User: The site centres on a phenylalanine in a helix of the target, 6-phosphogluconolactonase from unclassified Candidatus Peregrinibacteria (possibly just one domain).

Target sequence: MVLKTFQNVPIFINETINFIVELSKTEKISRIGLSGGTTPKPIYEKLARNTEINFRNIEFYQVDERYIDKNHPDSNYKMIFESLIAPIAPKLKEFYYFDTTLEITDCLEKYEKILKQIPQQSFDLIILGIGKDGHTASLFPNSKMLAETEKLTAHTQTQKFAVKDRLTITFPMIMKSKNLLLLLQGKDKKKTLDAFLNSNKTTNEFPAKKLLEHNNLQVFYCEA

Starting minibinder, 64 residues: MRIRSDDPLVRLIEEARRQGRSDPATRTAAGRRAFAEAMLARQPDFEGQDPDDIILAVEYWLRQ

The two are predicted to dock like this:
Amino acid sequence: MVLKTFQNVPIFINETINFIVELSKTEKISRIGLSGGTTPKPIYEKLARNTEINFRNIEFYQVDERYIDKNHPDSNYKMIFESLIAPIAPKLKEFYYFDTTLEITDCLEKYEKILKQIPQQSFDLIILGIGKDGHTASLFPNSKMLAETEKLTAHTQTQKFAVKDRLTITFPMIMKSKNLLLLLQGKDKKKTLDAFLNSNKTTNEFPAKKLLEHNNLQVFYCEA
Amino acid sequence: MRIRSDDPLVRLIEEARRQGRSDPATRTAAGRRAFAEAMLARQPDFEGQDPDDIILAVEYWLRQ
């Protein structure tokens, strides 16, 4: 695990972009998983203007979604599309996402078929966050889906955050990625980072702790 | 579901960029939506792509 701490938002954004760009030069990145949230949004906006990455070679994949209309302000699709996908659409290879027009079971089955077509079912990079409760993607504390060993997608639920029903990739999919980039931002996330790194909480109590088992985890924390 | 870049999409976005700078109808969100819908209706089929995704991409580029 590598930890980098930044005190300044512009530097945090630039160093995150530099990491992705350098990885694309040394690893031949083709498949990238994308989370929603306020932390990655300005990173996606700046990534969209990057001139060193050949987006024609990159398939983007949604990590998790709120089970709502894709045009709703709380949709991860909406944020990712507006900040990254629309700006790069003329030079994009593909963007895959959860089809929330379908019933939950059908939505997950459709996305699972897409993910199973990926060689070794492995992304080259996944961009993730941590919630204050320790969730990552939409894998919440005490969810039965934390124990999933085979399925690549799951329906989960949260009582703490907007939109109860969530669609997510699972730890079998996440842990097969070649690289994990975990982003945290704000003074209010300092206790979350400490609990992630130093607490004796289990994966059931703090799901993001599973990521510490990964051989290529990068953790970028911006104090601002 | 998916969106991908191909020749019809690239041509549509290039046209949106040109027209967005010159047509006052594109100054509002509603005007951009109506303009994008009209552009898509005049274009070839986007097989395997959701028309709403194409409309959203066109709306973005109408603002540029």
């Amino acid at each position: 695990m590598v930890l980098k701490t930044f005190q300044n938002v512009p530097i945090f954004i630039n160093e995150t972009i530099n990491f992705i760009v350098e990885l694309s030069k040394t690893e031949k990145i083709s498949r990238i998983g994308l989370s929603g949230g306020t932390t990655p949004k300005p990173i996606y906006e700046k990534l969209a203007r990057n001139t060193e990455i050949n987006f024609r070679n990159i398939e983007f994949y949604q990590v998790d979604e709120r089970y709502i209309d894709k045009n709703h302000p709380d949709s991860n699709y909406k944020m990712i599309f507006e900040s990254l996908i629309a700006p790069i659409a003329p030079k994009l290879k593909e963007f895959y996402y959860f089809d929330t027009t379908l019933e939950i079971t059908d939505c997950l089955e459709k996305y699972e078929k897409i993910l199973k077509q990926i060689p070794q079912q492995s992304f080259d990079l996944i961009i993730l966050g941590i919630g204050k409760d320790g969730h990552t993607a939409s894998l919440f504390p005490n969810s039965k889906m934390l124990a999933e060993t085979e399925k690549l997608t799951a329906h989960t639920q949260t009582q703490k955050f907007a939109v109860k029903d969530r669609l997510t990739i699972t730890f079998p999919m996440i842990m097969k990625s070649k690289n994990l980039l975990l982003l945290l931002q704000g003074k209010d996330k300092k206790k979350t980072l400490d609990a992630f790194l130093n607490s004796n909480k289990t994966t059931n109590e703090f799901p993001a702790k599973k990521l510490l088992e990964h051989n290529n985890l990068q953790v970028f924390y911006c104090e601002a | 579901m998916r969106i991908r870049s191909d020749d019809p999409l690239v041509r549509l976005i290039e046209e949106a960029r040109r027209q967005g700078r010159s047509d006052p109808a594109t100054r509002t969100a509603a005007g951009r939506r109506a303009f994008a819908e009209a552009m898509l209706a005049r274009q070839p089929d986007f097989e395997g792509q959701d028309p709403d995704d194409i409309i959203l991409a066109v709306e973005y580029w109408l603002r540029q």

How do they meet?

Expert: That residue, F81, meets the binder's first strand and third helix. The strand also pairs with target F95 and Y97. All structures and outcomes here are computed, not measured.

User: The first round edits the binder's third helix: L56E, Y60F and W61P. L56 touches target F81, Y60 touches A86 and P87, and W61 covers P87 and P90 while hydrogen-bonding to A86's backbone. Does complementarity improve?

Expert: No, predicted binding worsens, with no reliable placement. Proline may disrupt the helix, but the edits can't be separated.

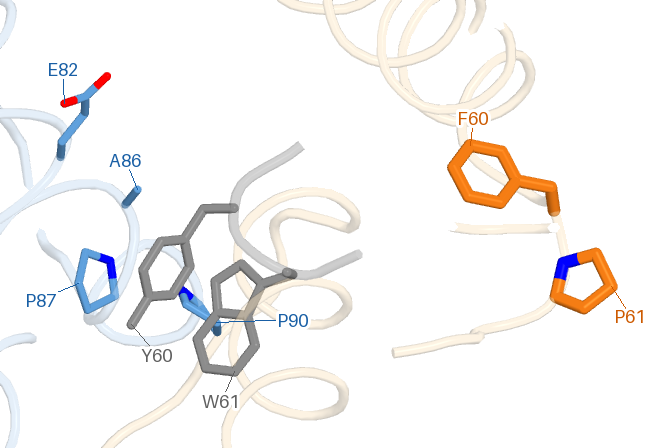
W61P and Y60F overlaid on the starting pose near E82, A86, P87 and P90, with old side chains gray, new ones orange and target residues blue. Throughout, dashed lines are the polar contacts of just the one model drawn; only those that persist from model to model count as bonds in the text.

User: Judge Y60F alone, beside target A86 and P87: does binding drop?

Expert: Yes, predicted binding drops, and the pose becomes uncertain. The hydroxyl seems to matter, though no contact explains why.

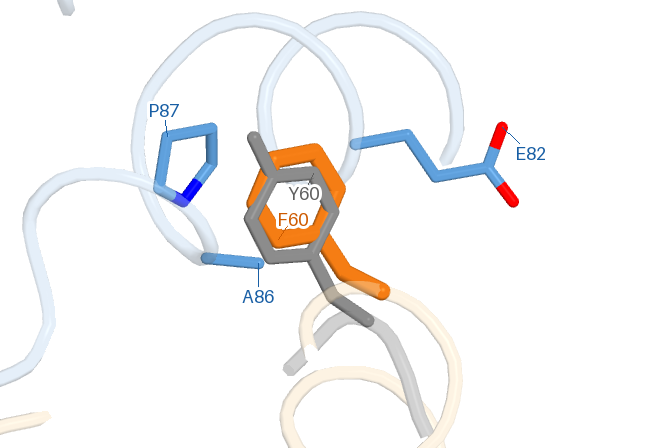
Y60F near target E82, A86 and P87.

User: What's L56R, replacing the leucine against target F81, likely to do?

Expert: Likely enhance binding, so it becomes the baseline. Arginine keeps F81, adds Y77 and hydrogen-bonds to N71. Its long stem and polar tip probably suit this aromatic patch with a polar rim, despite the nearby positive K70.

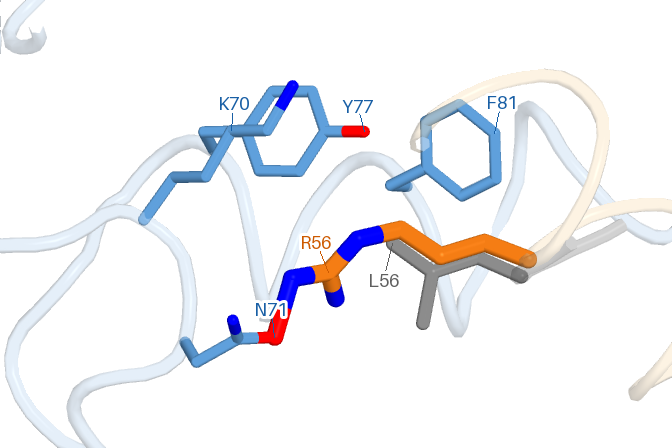
L56R with target K70, N71, Y77 and F81.

User: Do I3L, S5F and R56L improve the fit? I3 touches target F81 and F95, and binder R56 spans N71, Y77 and F81. S5 hydrogen-bonds to the target's own R56 and its backbone from A89 to K93.

Expert: No, modelled binding worsens. L3 keeps the strand pairing, F5 touches A89 and L92 without serine's hydrogen bonds, and L56 retains only F81. Undoing the previous gain probably contributes.

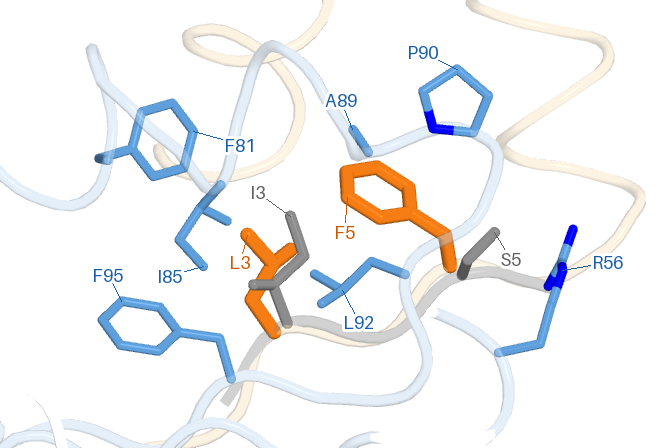
S5F and I3L near target R56, F81, A89, P90, L92 and F95.

User: Judge L9I, in the first helix, where leucine only grazes target A89: does binding drop?

Expert: Yes, it's predicted to drop, leaving no dependable pose. Isoleucine's branching near the backbone may suit the helix less well.

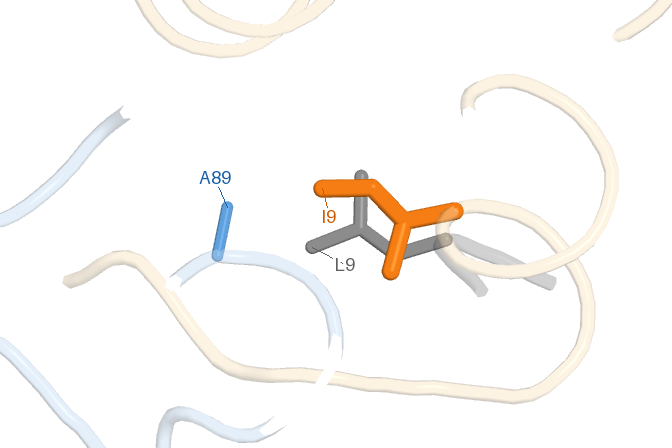
L9I beside target A89.

User: What's S5T likely to do? That loop serine hydrogen-bonds to target R56 and the backbone around P90.

Expert: Likely diminish binding, and the placement is unresolved. Threonine keeps the hydroxyl, so perhaps its methyl is awkward in this baseline.

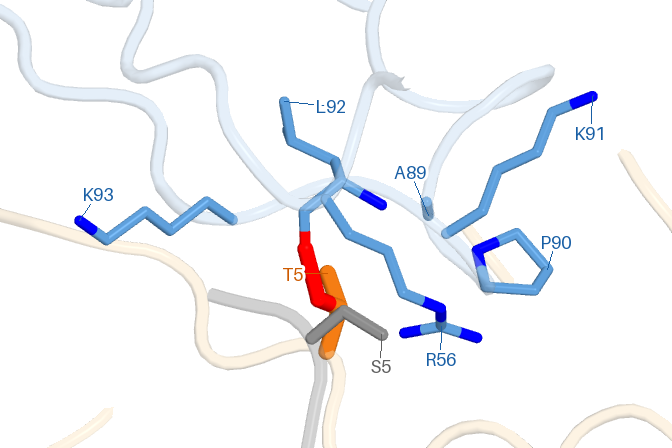
S5T near target R56 and A89 through K93.

User: Do R2F, A57L and Y60D improve complementarity? R2 forms a salt bridge with target E94 and touches Y96, A57 skims F81, A86 and A89, and Y60 rests on A86 and P87.

Expert: No, predicted binding worsens sharply, without a credible pose. Losing the salt bridge, crowding position 57 or putting charge against a nonpolar patch could each contribute.

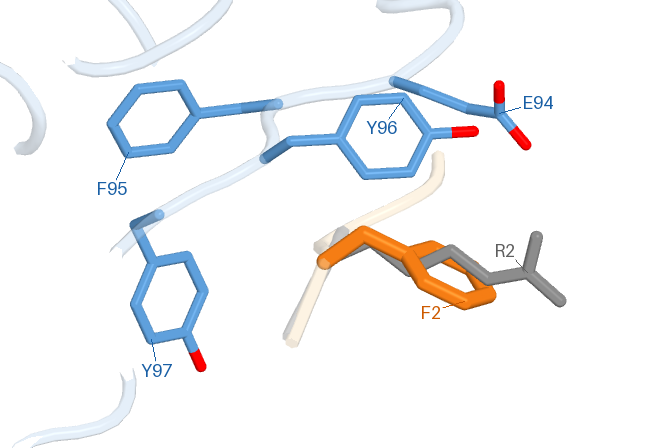
R2F beside target E94 through Y97.

User: Judge M1L, L9K and A57G: does binding drop? M1 lies against target Y97 and D99, while L9 and A57 both brush A89.

Expert: Yes, steeply in the prediction, and the binder finds no settled position. Glycine may loosen the third helix, but no edit is isolated.

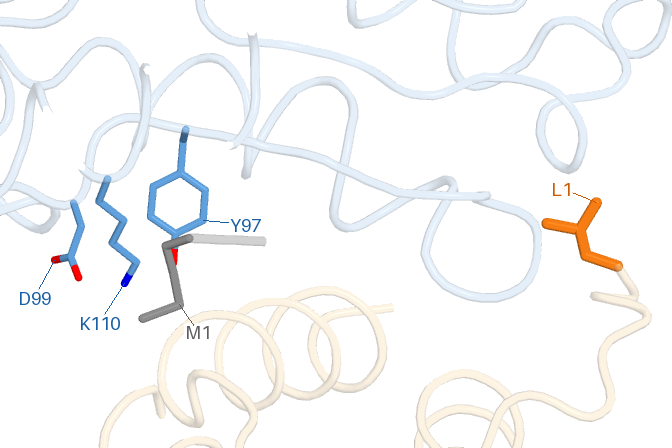
M1L overlaid on the baseline pose near target Y97, D99 and K110.

User: What are S5L, A57S and Y60F likely to do? They replace the hydrogen-bonding loop serine, the alanine near target F81 and the tyrosine on A86 and P87.

Expert: Likely diminish binding greatly, with no trustworthy pose. Y60F is unfavorable alone, and the others may add to the cost.

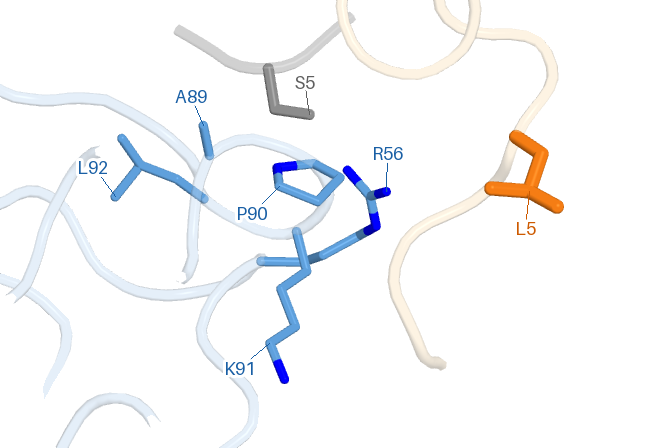
S5L overlaid on the baseline pose near target R56 and A89 through L92.

User: Does P8R improve complementarity? This first-helix proline makes no lasting target contact.

Expert: Yes, predicted binding improves greatly, giving a new baseline. R8 makes no lasting contact either, but binder R56 gains a salt bridge with target E82, and D52 hydrogen-bonds to N71, while S5 loses some hydrogen bonds. The benefit seems indirect, perhaps a shift in how the binder sits.

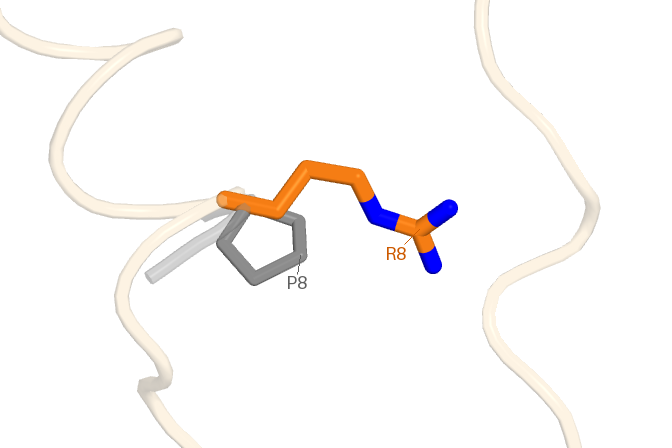
P8R, with no target residue close enough to draw.

User: Judge I13L, E37R and W61F: does binding drop? I13 touches target A89 and P90, E37 is off the interface, and W61 covers P87 and P90 and hydrogen-bonds to A86.

Expert: Yes, computed binding drops. L13 and F61 keep the nonpolar contacts, and R37 stays clear. Phenylalanine lacks tryptophan's ring NH, so the bond to A86's backbone disappears, a plausible but unisolated cause.

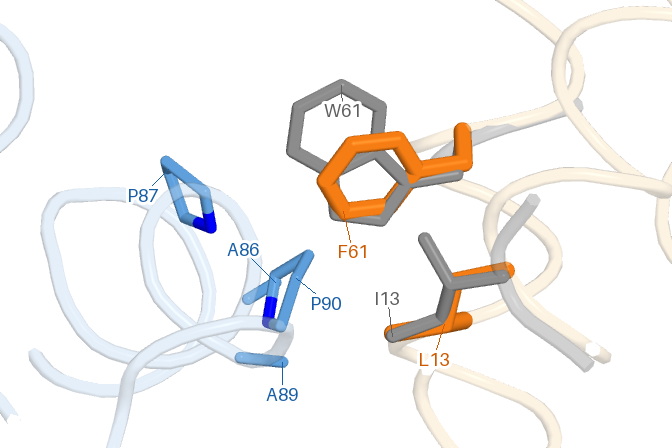
W61F and I13L with target A86, P87, A89 and P90.

User: What's M1H likely to do? The methionine pairs with target Y97's backbone and touches Y97 and D99.

Expert: Likely diminish binding. Histidine keeps those contacts and adds a hydrogen bond to D99, but binder D53 loses its packing against Y77 and F81. A gain at the edge may come at the centre's expense.

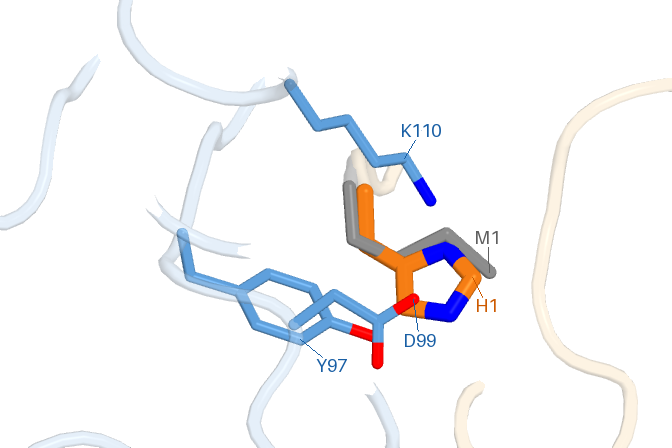
M1H near target Y97, D99 and K110.

User: Do I3F, S5T and Q19E improve the fit? I3 touches target F81 and F95, S5 touches L92 and hydrogen-bonds to R56, A89 and K93, and Q19 lies away from the target.

Expert: Yes, predicted binding improves, and all three enter the baseline. F3 keeps the strand pairing and reaches F81, I85, A89 and L92. T5 hydrogen-bonds to A89's backbone and touches P90, while E19 contacts nothing. The larger ring plausibly fills a hydrophobic pocket, but credit is uncertain. S5T loses alone on an earlier baseline, so context may matter.

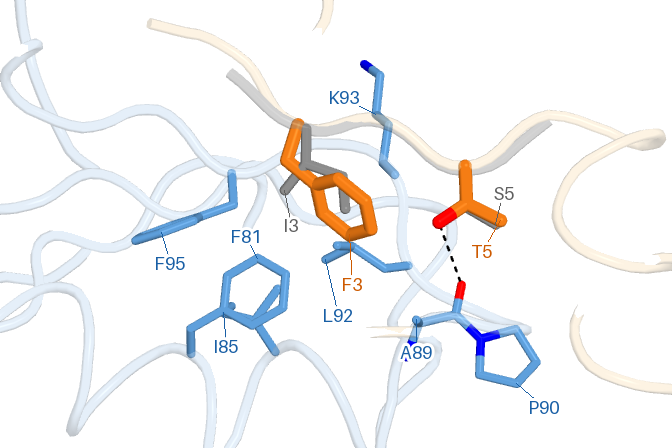
I3F and S5T near target F81, I85, A89, P90 and L92.

User: Judge S22R, at a first-helix serine off the interface: does binding drop?

Expert: No, predicted binding holds about steady, and the baseline stays. Arginine doesn't engage the target either, which probably explains it.

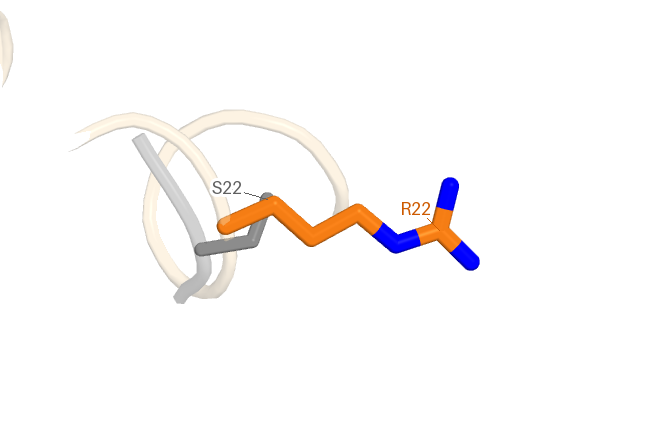
S22R, with no target residue near enough to draw.

User: What's T5Y likely to do, given threonine's contacts with target A89 and P90?

Expert: Likely next to nothing, so T5 stays. Y5 gives up the A89 hydrogen bond, but touches target R56 and P90 and pairs with K93's backbone. The exchanges appear to cancel.

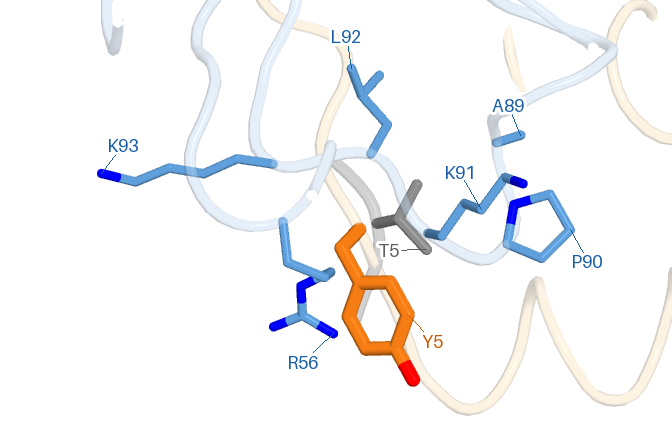
T5Y near target R56 and A89 through K93.

User: Which design is best overall?

Expert: The one carrying I3F, S5T, P8R, Q19E and L56R. It is predicted to bind far better than the start, with a confidently modelled interface.

Its sequence: MRFRTDDRLVRLIEEARREGRSDPATRTAAGRRAFAEAMLARQPDFEGQDPDDIIRAVEYWLRQ

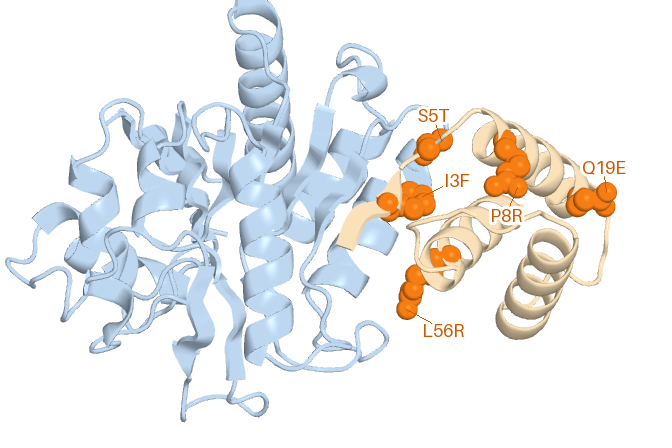
The final complex, target pale blue and binder pale orange, with changed side chains as orange spheres.

User: What does this target want from a binder?

Expert: The predictions favor a strand pairing with target F95 and Y97, with methionine at binder position 1 and, less certainly, phenylalanine at 3 among F81, I85, A89 and L92. In the third helix, they favor arginine at 56, covering Y77 and F81 and reaching N71 and E82. They also favor tyrosine at 60 and probably tryptophan at 61 over A86, P87 and P90.

Binder aspartates 50, 52 and 53 pair with target K70, and V10 and I13 cover P90, though none is edited alone. Arginine is preferred to proline at 8, and position 5 depends on context. The predictions argue against histidine at 1, isoleucine at 9 and phenylalanine at 60, and more tentatively against replacing A57 or putting proline in the third helix.